# Substitutions in a helical minibinder against a bacterial VOC domain-containing protein

The starting design is an 80-residue minibinder that lays two helices against a bacterial VOC domain-containing protein, at a site made largely of loops. All structures and binding effects described here are computational predictions, with no experimental measurement behind them.

Target sequence: MPKIVGIGGVFFKAADPVGLAEWYEKHLGIDDLHKSVWQQQAGATIFGPFSENTDYFGRAGQQWMINFRVDDLDGFISSLTASGITVETRTEWDSEVGRFARIHDPEGNPVELWEPTKEQPASDDITSGA

Starting design: SLYSLFAYGHYFYAQILSSGGLSPEERRAAKEVLNAVVRAVREGKSREEIERIIEELAKENPVEPAKELLALILEALRRL

Structure prediction before any mutation:
């Protein structure tokens, strides 16, 4: 049976595609496609429609939101803030699944940053000394 | 893998939070049941143990958003 093996791309409209691509590379480390193709690390990917009435994407008419997995959310919050980018955090968003932040690109698109909670090693991997 | 429940948990919880009109109690109840289930996964409990935890949480008569979240998580767990 044939199957989908992954997402090969996310395409969206922009008023200034060149400038937007440069912004994502500068601030989020997403390779500018004009230079190279970004190679992401493996991990769970949520492919999830929301109700048409959702306000989770923010502004009216916003149809999508990219969630990026990050390895160090505090580091990203610090660097983005230093660059003058508003970073939103809410205690309500954080849970046992991870920590979250929200930013907006220069064209107002929402971006969710997710640092997943690390899986705890199973205790039976510990060899008891006799 | 049961680790997929982290992603399902975020997805379902974000949808519940974005429904609007939820009281602080309803939002807290949904988060509390999410945390209990995900913590069980992090602790290495078996699929069967996690299903039992979900069923026990639902029997404790949680508020409607928490019941909805538990039902969604249970359905996802059964497909894993």
């Amino acid at each position: 049976m044939p199957k989908i093996v992954g997402i090969g791309g996310v395409f969206f409209k922009a008023a200034d595609p060149v400038g937007l691509a440069e912004w994502y590379e500068k601030h989020l480390g997403i390779d500018d496609l004009h230079k190279s193709v970004w190679q992401q690390q493996a991990g769970a990917t949520i492919f999830g429609p929301f109700s048409e009435n959702t306000d989770y994407f923010g502004r009216a008419g916003q149809q999508w939101m990219i969630n990026f997995r990050v390895d160090d959310l505090d580091g990203f919050i610090s660097s983005l803030t230093a660059s003058g980018i508003t970073v939103e955090t809410r205690t309500e968003w954080d849970s046992e699944v991870g920590r979250f932040a929200r930013i907006h690109d220069p064209e107002g698109n929402p971006v969710e940053l997710w640092e997943p909670t690390k899986e705890q090693p199973a205790s039976d991997d510990i060899t008891s000394g006799a | 893998s049961l680790y997929s429940l982290f992603a399902y948990g975020h997805y379902f919880y974000a949808q519940i939070l974005s429904s609007g009109g939820l009281s602080p109690e309803e939002r807290r109840a949904a988060k509390e049941v999410l945390n209990a289930v995900v913590r069980a996964v992090r602790e290495g409990k078996s699929r069967e143990e996690i299903e039992r935890i979900i069923e026990e949480l639902a029997k404790e008569n949680p508020v409607e958003p928490a019941k909805e979240l538990l039902a969604l998580i249970l359905e996802a767990l059964r497909r894993l």

Binder helix 1 supplies aromatic and small side chains, with A7, Y11, A14 and Q15 covering a patch formed by target I46, G48, P49, F50 and Y56. Helix 2 follows the target loop from D94 to V97, placing binder L34 and V38 against target V97, and binder R39 and R42 in salt bridges with target E96.

Each trial is compared with the parent sequence, the best design so far. Substitutions carry forward only when the variant becomes the new parent.

## Trial 1: F6A, Q15W, L17R and V38N

Binder F6 rests against target V97 and T117, Q15 against target F50, L17 against target E92, and V38 against target E96 and V97. Replacing all four is expected to hurt greatly. The variant cannot be placed reliably on the target. Lost nonpolar surface may contribute, but no single substitution can be blamed.

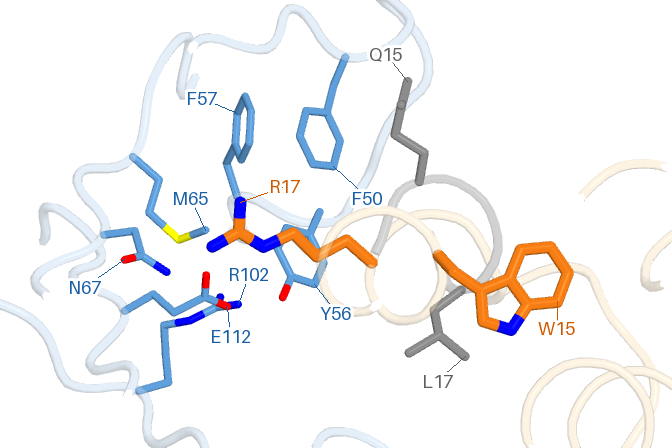
L17R and Q15W are overlaid on the parent's pose near target F50, Y56 and R102, with old side chains gray, new ones orange and target residues blue. In every panel, a dashed line is a polar contact in that particular model; the text goes by what most predictions agree on, which may be fewer bonds.

## Trial 2: Q15E and R42N

Binder Q15 touches target F50, while binder R42 pairs with target E96 and leans on T117. These substitutions are expected to hurt severely, and the binding pose becomes uncertain. Both make the binder more negative, which plausibly suits this acidic site poorly.

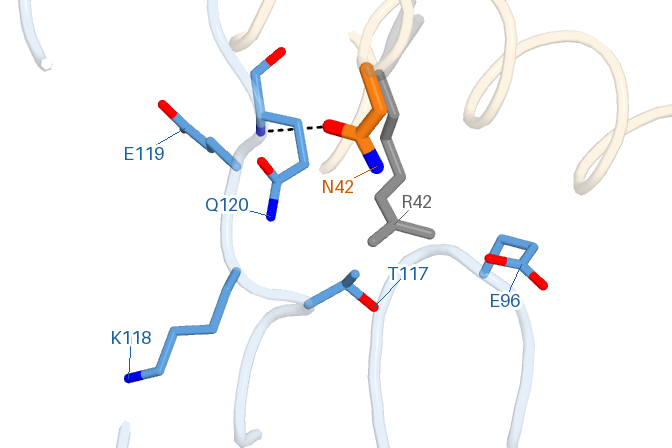
R42N is shown with target E96, T117 and E119.

## Trial 3: Q15F

Here only binder Q15, beside target F50, is replaced. Phenylalanine is expected to hurt badly. Although pairing aromatic rings can be favorable, no dependable pose emerges. The position may need glutamine's flexibility or its polar tip.

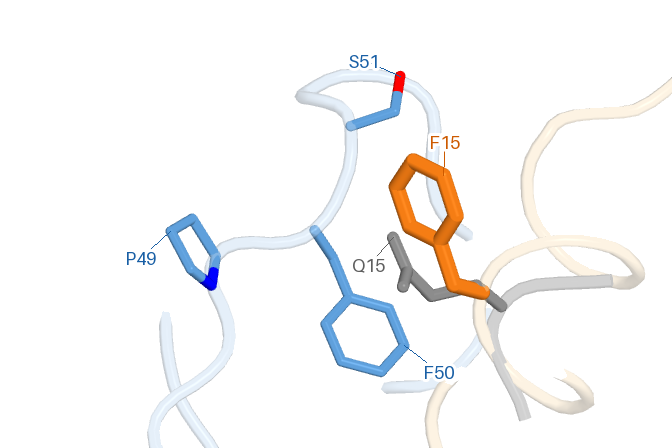
Q15F appears beside target P49, F50 and S51.

## Trial 4: F6M

Methionine replaces the ring of binder F6, which lies on target V97 and T117. It is expected to make little difference, so the parent sequence stays. M6 reaches the same partners, with small contact shifts elsewhere, suggesting that an aromatic ring is dispensable here.

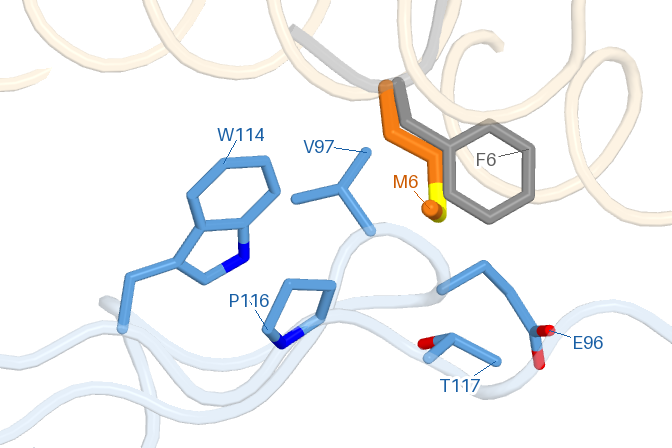
F6M is shown with target V97, W114 and T117.

## Trial 5: V38K and R39H

Binder V38 sits against target E96 and V97, and binder R39 forms a salt bridge with that same glutamate. Changing both is expected to hurt considerably, leaving no well-defined complex. Lysine brings charge to a partly nonpolar contact, and the shorter, mostly neutral histidine is a poor stand-in for arginine. Either could be responsible.

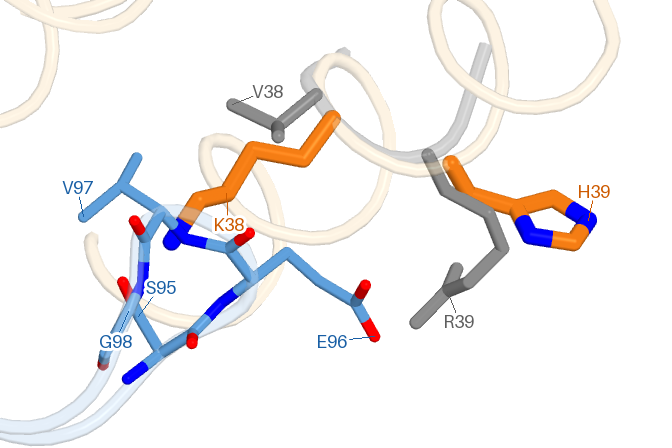
V38K and R39H are overlaid on the parent's pose beside target S95, E96, V97 and G98.

## Trial 6: S19Q

Binder S19 has no persistent contact with the target. Glutamine is expected neither to help nor to hurt, and it is not retained. It finds no steady partner either, which probably explains the indifference.

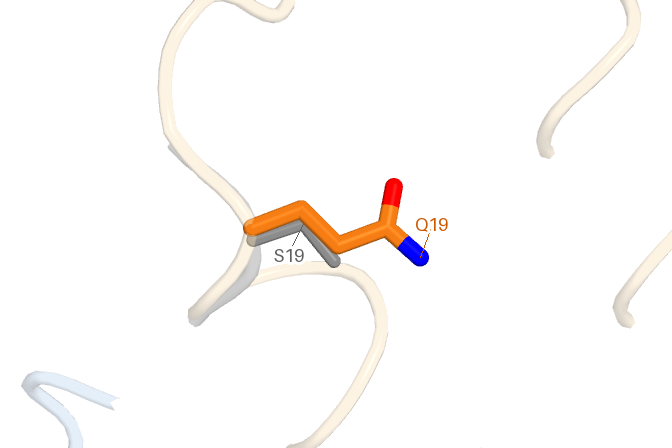
S19Q is shown with no target residue near enough to draw.

## Trial 7: F6Y and Y11I

Binder F6 meets target V97 and T117. Binder Y11 spreads across target I46, G48, P49 and F50 and hydrogen-bonds to the P49 backbone. The pair of substitutions is expected to hurt greatly, and the binder's placement is unresolved. Isoleucine has neither tyrosine's broad face nor its hydroxyl, making Y11I a likely cause, though F6Y may contribute.

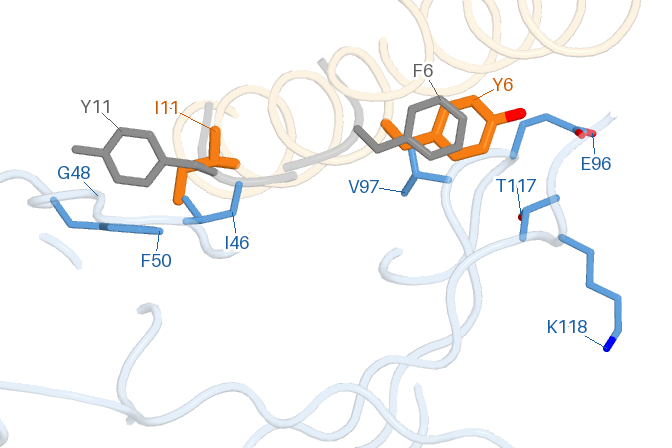
Y11I and F6Y appear with target I46, F50, V97 and T117.

## Trial 8: F6L and V38M

Binder F6 and V38 both touch target V97, and also reach target T117 and E96, respectively. This combination is expected to hurt. L6 keeps V97 but trades target T117 for W114, while M38 keeps valine's partners. Since both replacements are hydrophobic, the difficulty may be one of shape.

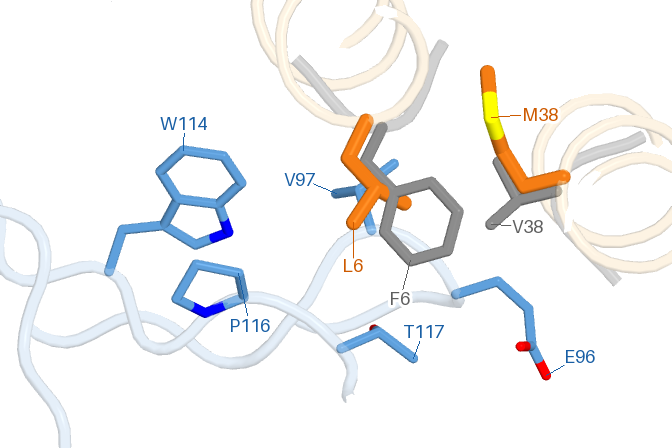
F6L and V38M are shown with target E96, V97, W114 and T117.

## Trial 9: Y3Q, K31G, N35L and R42H

Binder Y3 touches target E119. Binder K31 hydrogen-bonds to the target backbone at T91 and D94, as binder N35 does at E96, whose side chain pairs with binder R42. Together the substitutions are expected to hurt severely. No trustworthy pose remains, perhaps because helix 2 gives up so much polar anchoring at once.

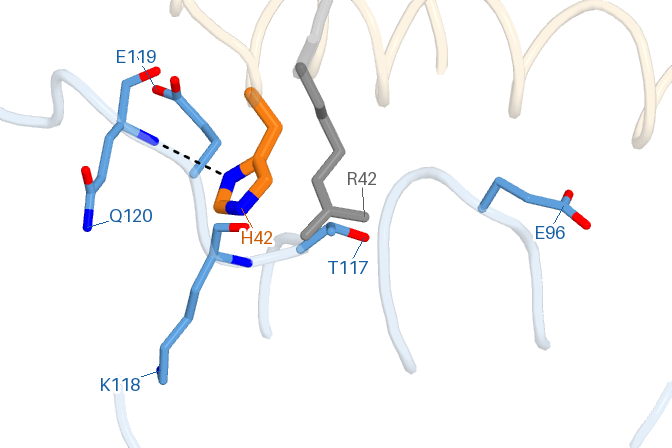
R42H appears near target E96, T117 and K118.

## Trial 10: S18G and E43R

Binder S18 hydrogen-bonds to target T54 and touches Y56, whereas binder E43 has no lasting target contact. The pair is expected to help, and both enter the parent sequence.

G18 uses its own backbone to hydrogen-bond with target T54 and the backbone of D55, and binder L17 gains contact with target Y56. Removing the side chain probably lets the helix approach this loop more closely. R43 has no steady partner, but its charge could complement the acidic site from a distance, so the credit cannot be divided.

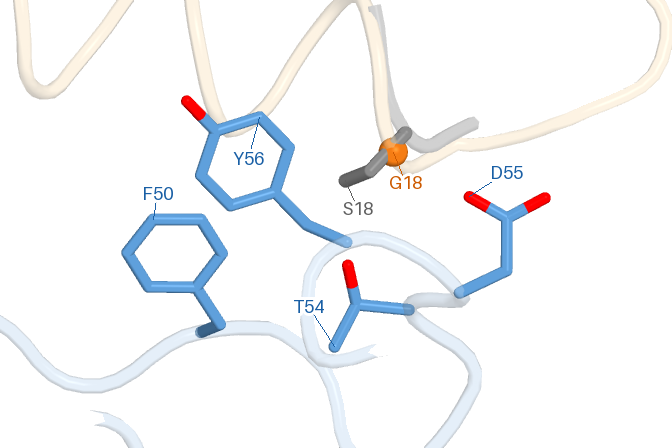
S18G is shown with target F50, T54, D55 and Y56.

## Trial 11: V38I

Binder V38, against target E96 and V97, grows by one carbon. This substitution is expected to help and is carried forward. I38 keeps the same neighbors, while binder N35 gains contact with target S95 and binder R42 hydrogen-bonds to the target K118 backbone. Isoleucine may fill the space better while preserving valine's branching near the backbone, which the asparagine, lysine and methionine tried earlier all lack.

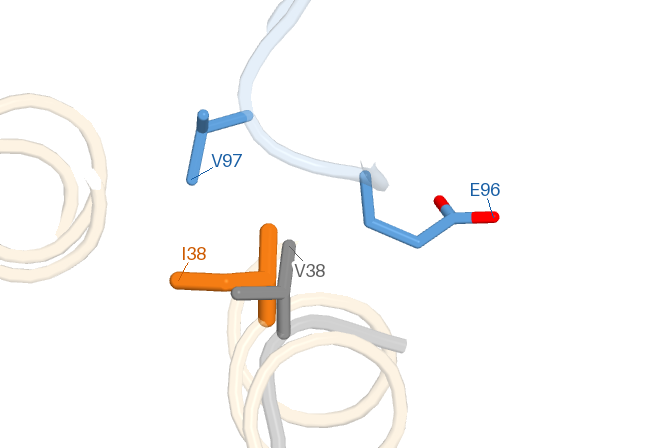
V38I appears beside target E96 and V97.

## Trial 12: Y3S, F6K, H10A and S19Q

In the current parent, binder Y3 touches target E119 and bonds to its backbone, and binder F6 lies on target V97 and T117. Binder H10 contacts target F100 and hydrogen-bonds to E112, while binder S19 has no steady partner. Taken together, the changes are expected to help, and all four join the parent sequence.

K6 keeps contact with target V97, hydrogen-bonds to the T117 backbone and forms a salt bridge with E119. Lysine seems suited to this mixed surface, offering a hydrocarbon stem and a charged tip. Binder A10 meets target V97, S3 only grazes target E119, and Q19 remains unengaged. These contacts suggest a role for K6 without isolating it.

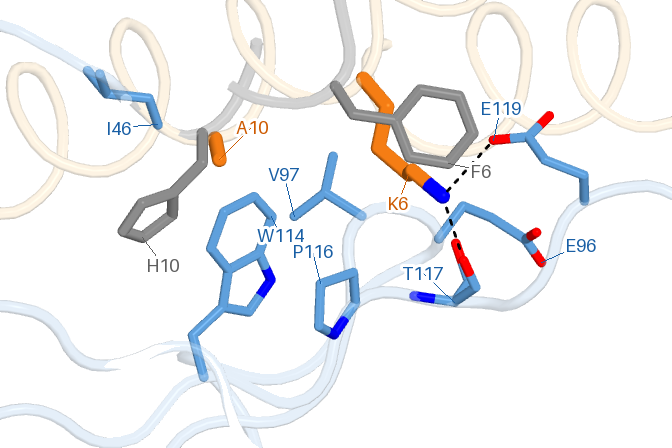
F6K and H10A are shown with target V97, W114, T117 and E119.

## Trial 13: K6N

Asparagine replaces binder K6, which engages target V97, T117 and E119. This change alone is expected to hurt greatly. N6 retains the V97 contact and T117 backbone bond and reaches target W114, but the salt bridge disappears. Farther away, binder Y13 and R27 lose their hold on target E92. Lysine's charge and reach therefore appear important in this parent, possibly for seating the whole binder.

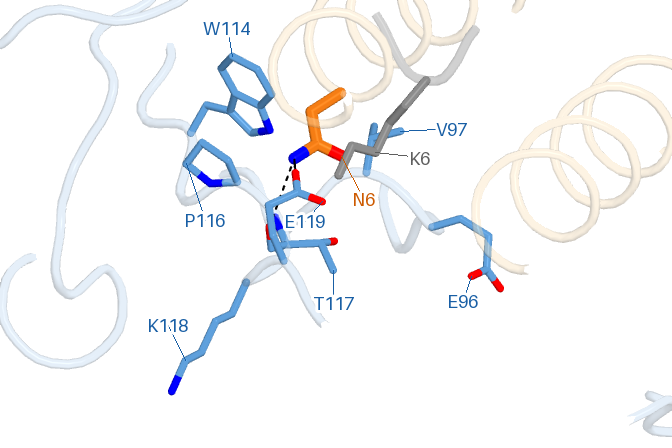
K6N appears with target V97, W114, T117 and E119.

## Trial 14: S3F, A7G, Q15W and N35Q

Binder S3 brushes target E119, A7 touches target I46, and Q15 touches target F50. Binder N35 lies along target S95 and E96, bonding to the latter's backbone. The set is expected to hurt badly and yields no reliable pose. Every aromatic tried at position 15 has shared this result, although glycine could also weaken the helix and glutamine could misplace the bond from position 35.

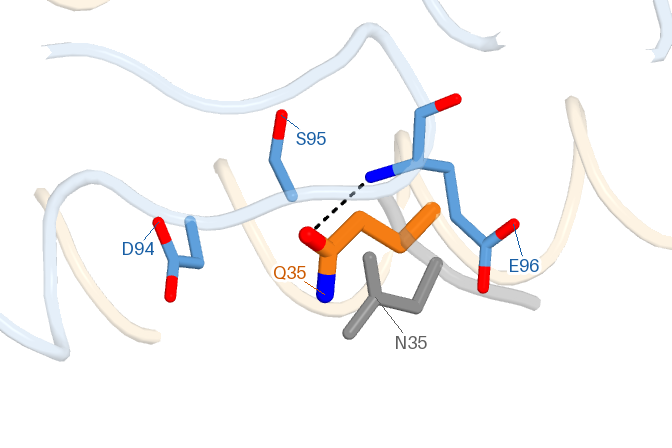
N35Q is shown beside target D94, S95 and E96.

## Trial 15: G18S and N35D

Binder G18 bonds through its backbone to target T54 and D55, and binder N35 engages target S95 and E96. Substituting both is expected to hurt severely. S18 bonds to target T54 and touches Y56, but the D55 bond is gone, and binder L17 moves from target Y56 to E92. Binder K31 also loses its bond to target T91. D35 keeps asparagine's contacts, yet its negative charge beside target E96 may be repulsive.

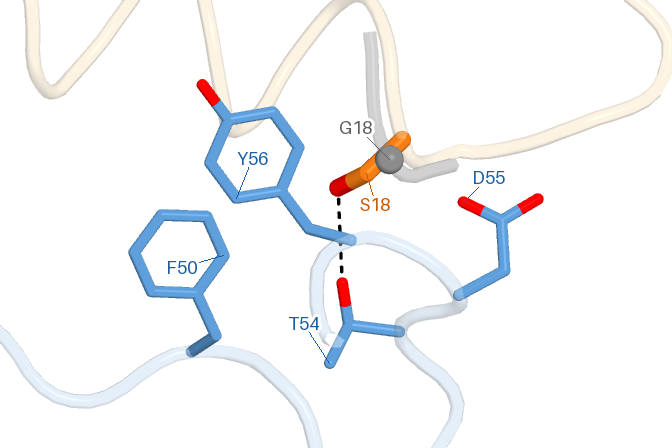
G18S appears with target T54, D55 and Y56.

## Trial 16: K6H and A7I

Binder K6 spans target V97, T117 and E119, while binder A7 sits on target I46. These replacements are expected to hurt greatly. I7 extends across target A44, I46 and W114, but H6 merely skims target V97. The broader hydrophobic contact apparently fails to offset the loss of lysine's polar bonds, and its bulk may be a burden too.

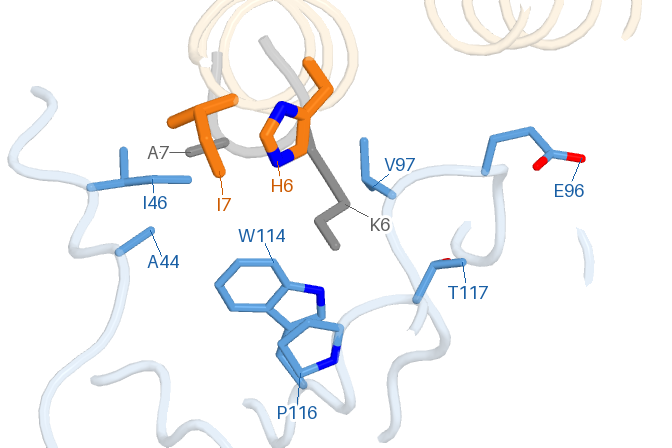
K6H and A7I are shown with target A44, I46, V97 and W114.

## Trial 17: S1D and G18S

Binder S1 makes no steady target contact, and binder G18 bonds to target T54 and D55. The substitutions are expected to hurt. Binder D1 stays unengaged, while serine again comes with loss of the D55 bond and of the contact between binder L17 and target Y56. This repetition supports a preference for glycine, although position 18 has never changed alone.

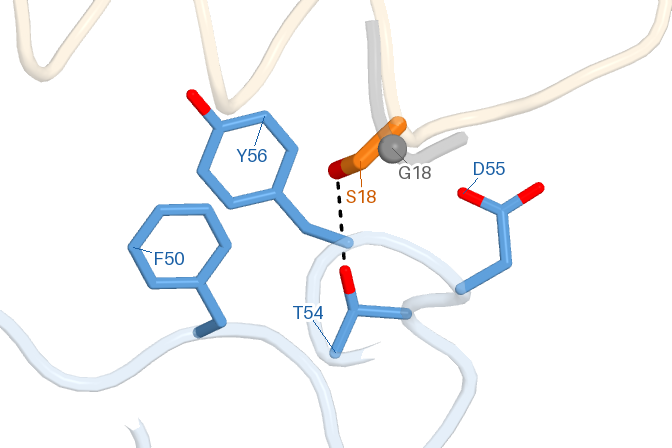
G18S is shown near target F50, T54, D55 and Y56.

## Trial 18: A7G, Y13H, R27K and K31M

Binder A7 touches target I46, binder Y13 and R27 hold target E92, and binder K31 bonds to the target backbone at T91 and D94. Altering all four is expected to hurt badly.

The binder shifts position. Its H13 now bonds to target S95 and meets V97 and F100, its K27 pairs with target D55, its M31 keeps only a contact with target S95, and its G7 scarcely reaches the surface. The new interactions seem a poor exchange for the original polar anchors.

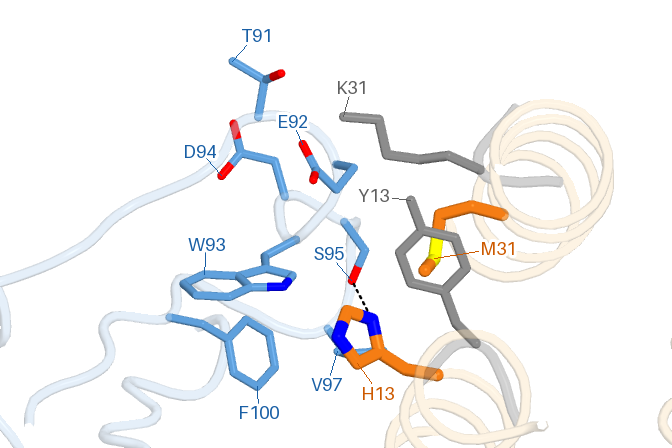
K31M and Y13H appear with target T91, E92, D94, S95 and F100.

## The resulting design

The best design is the variant from trial 12, carrying Y3S, F6K, H10A, S18G, S19Q, V38I and E43R. Together these are expected to help greatly relative to the start, and the interface is predicted with confidence.

Final design: SLSSLKAYGAYFYAQILGQGGLSPEERRAAKEVLNAVIRAVRRGKSREEIERIIEELAKENPVEPAKELLALILEALRRL

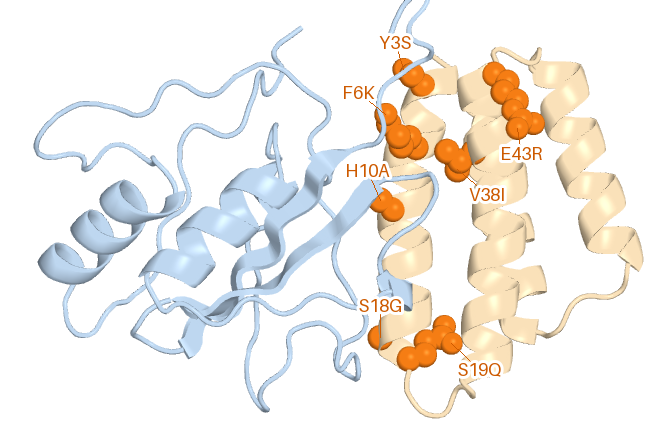
The final complex shows the target in pale blue and the binder in pale orange, with side chains that differ from the start as orange spheres.

## What this target wants from a binder

On binder helix 1, the predictions favor a long, positive side chain at position 6, able to cross target V97 and reach E119. They favor glutamine over an aromatic at position 15, beside target F50. With less certainty, because the evidence comes from combined substitutions, they favor alanine at 7 and 10, tyrosine at 11 over the target's I46–F50 patch, and glycine at 18 against target T54 and D55.

On helix 2, they favor a branched hydrophobic residue at 38, with isoleucine ahead of valine, set among polar anchors. In the best design, binder R27 pairs with target E92, binder K31 and N35 bond to the target backbone, and binder R39 and R42 pair with target E96.

The predictions disfavor adding negative charge near this acidic site, shortening the basic anchors, and placing a bulky ring at position 15. Where added hydrophobic contact comes at the cost of a salt bridge or backbone hydrogen bond, they generally favor keeping the polar interaction.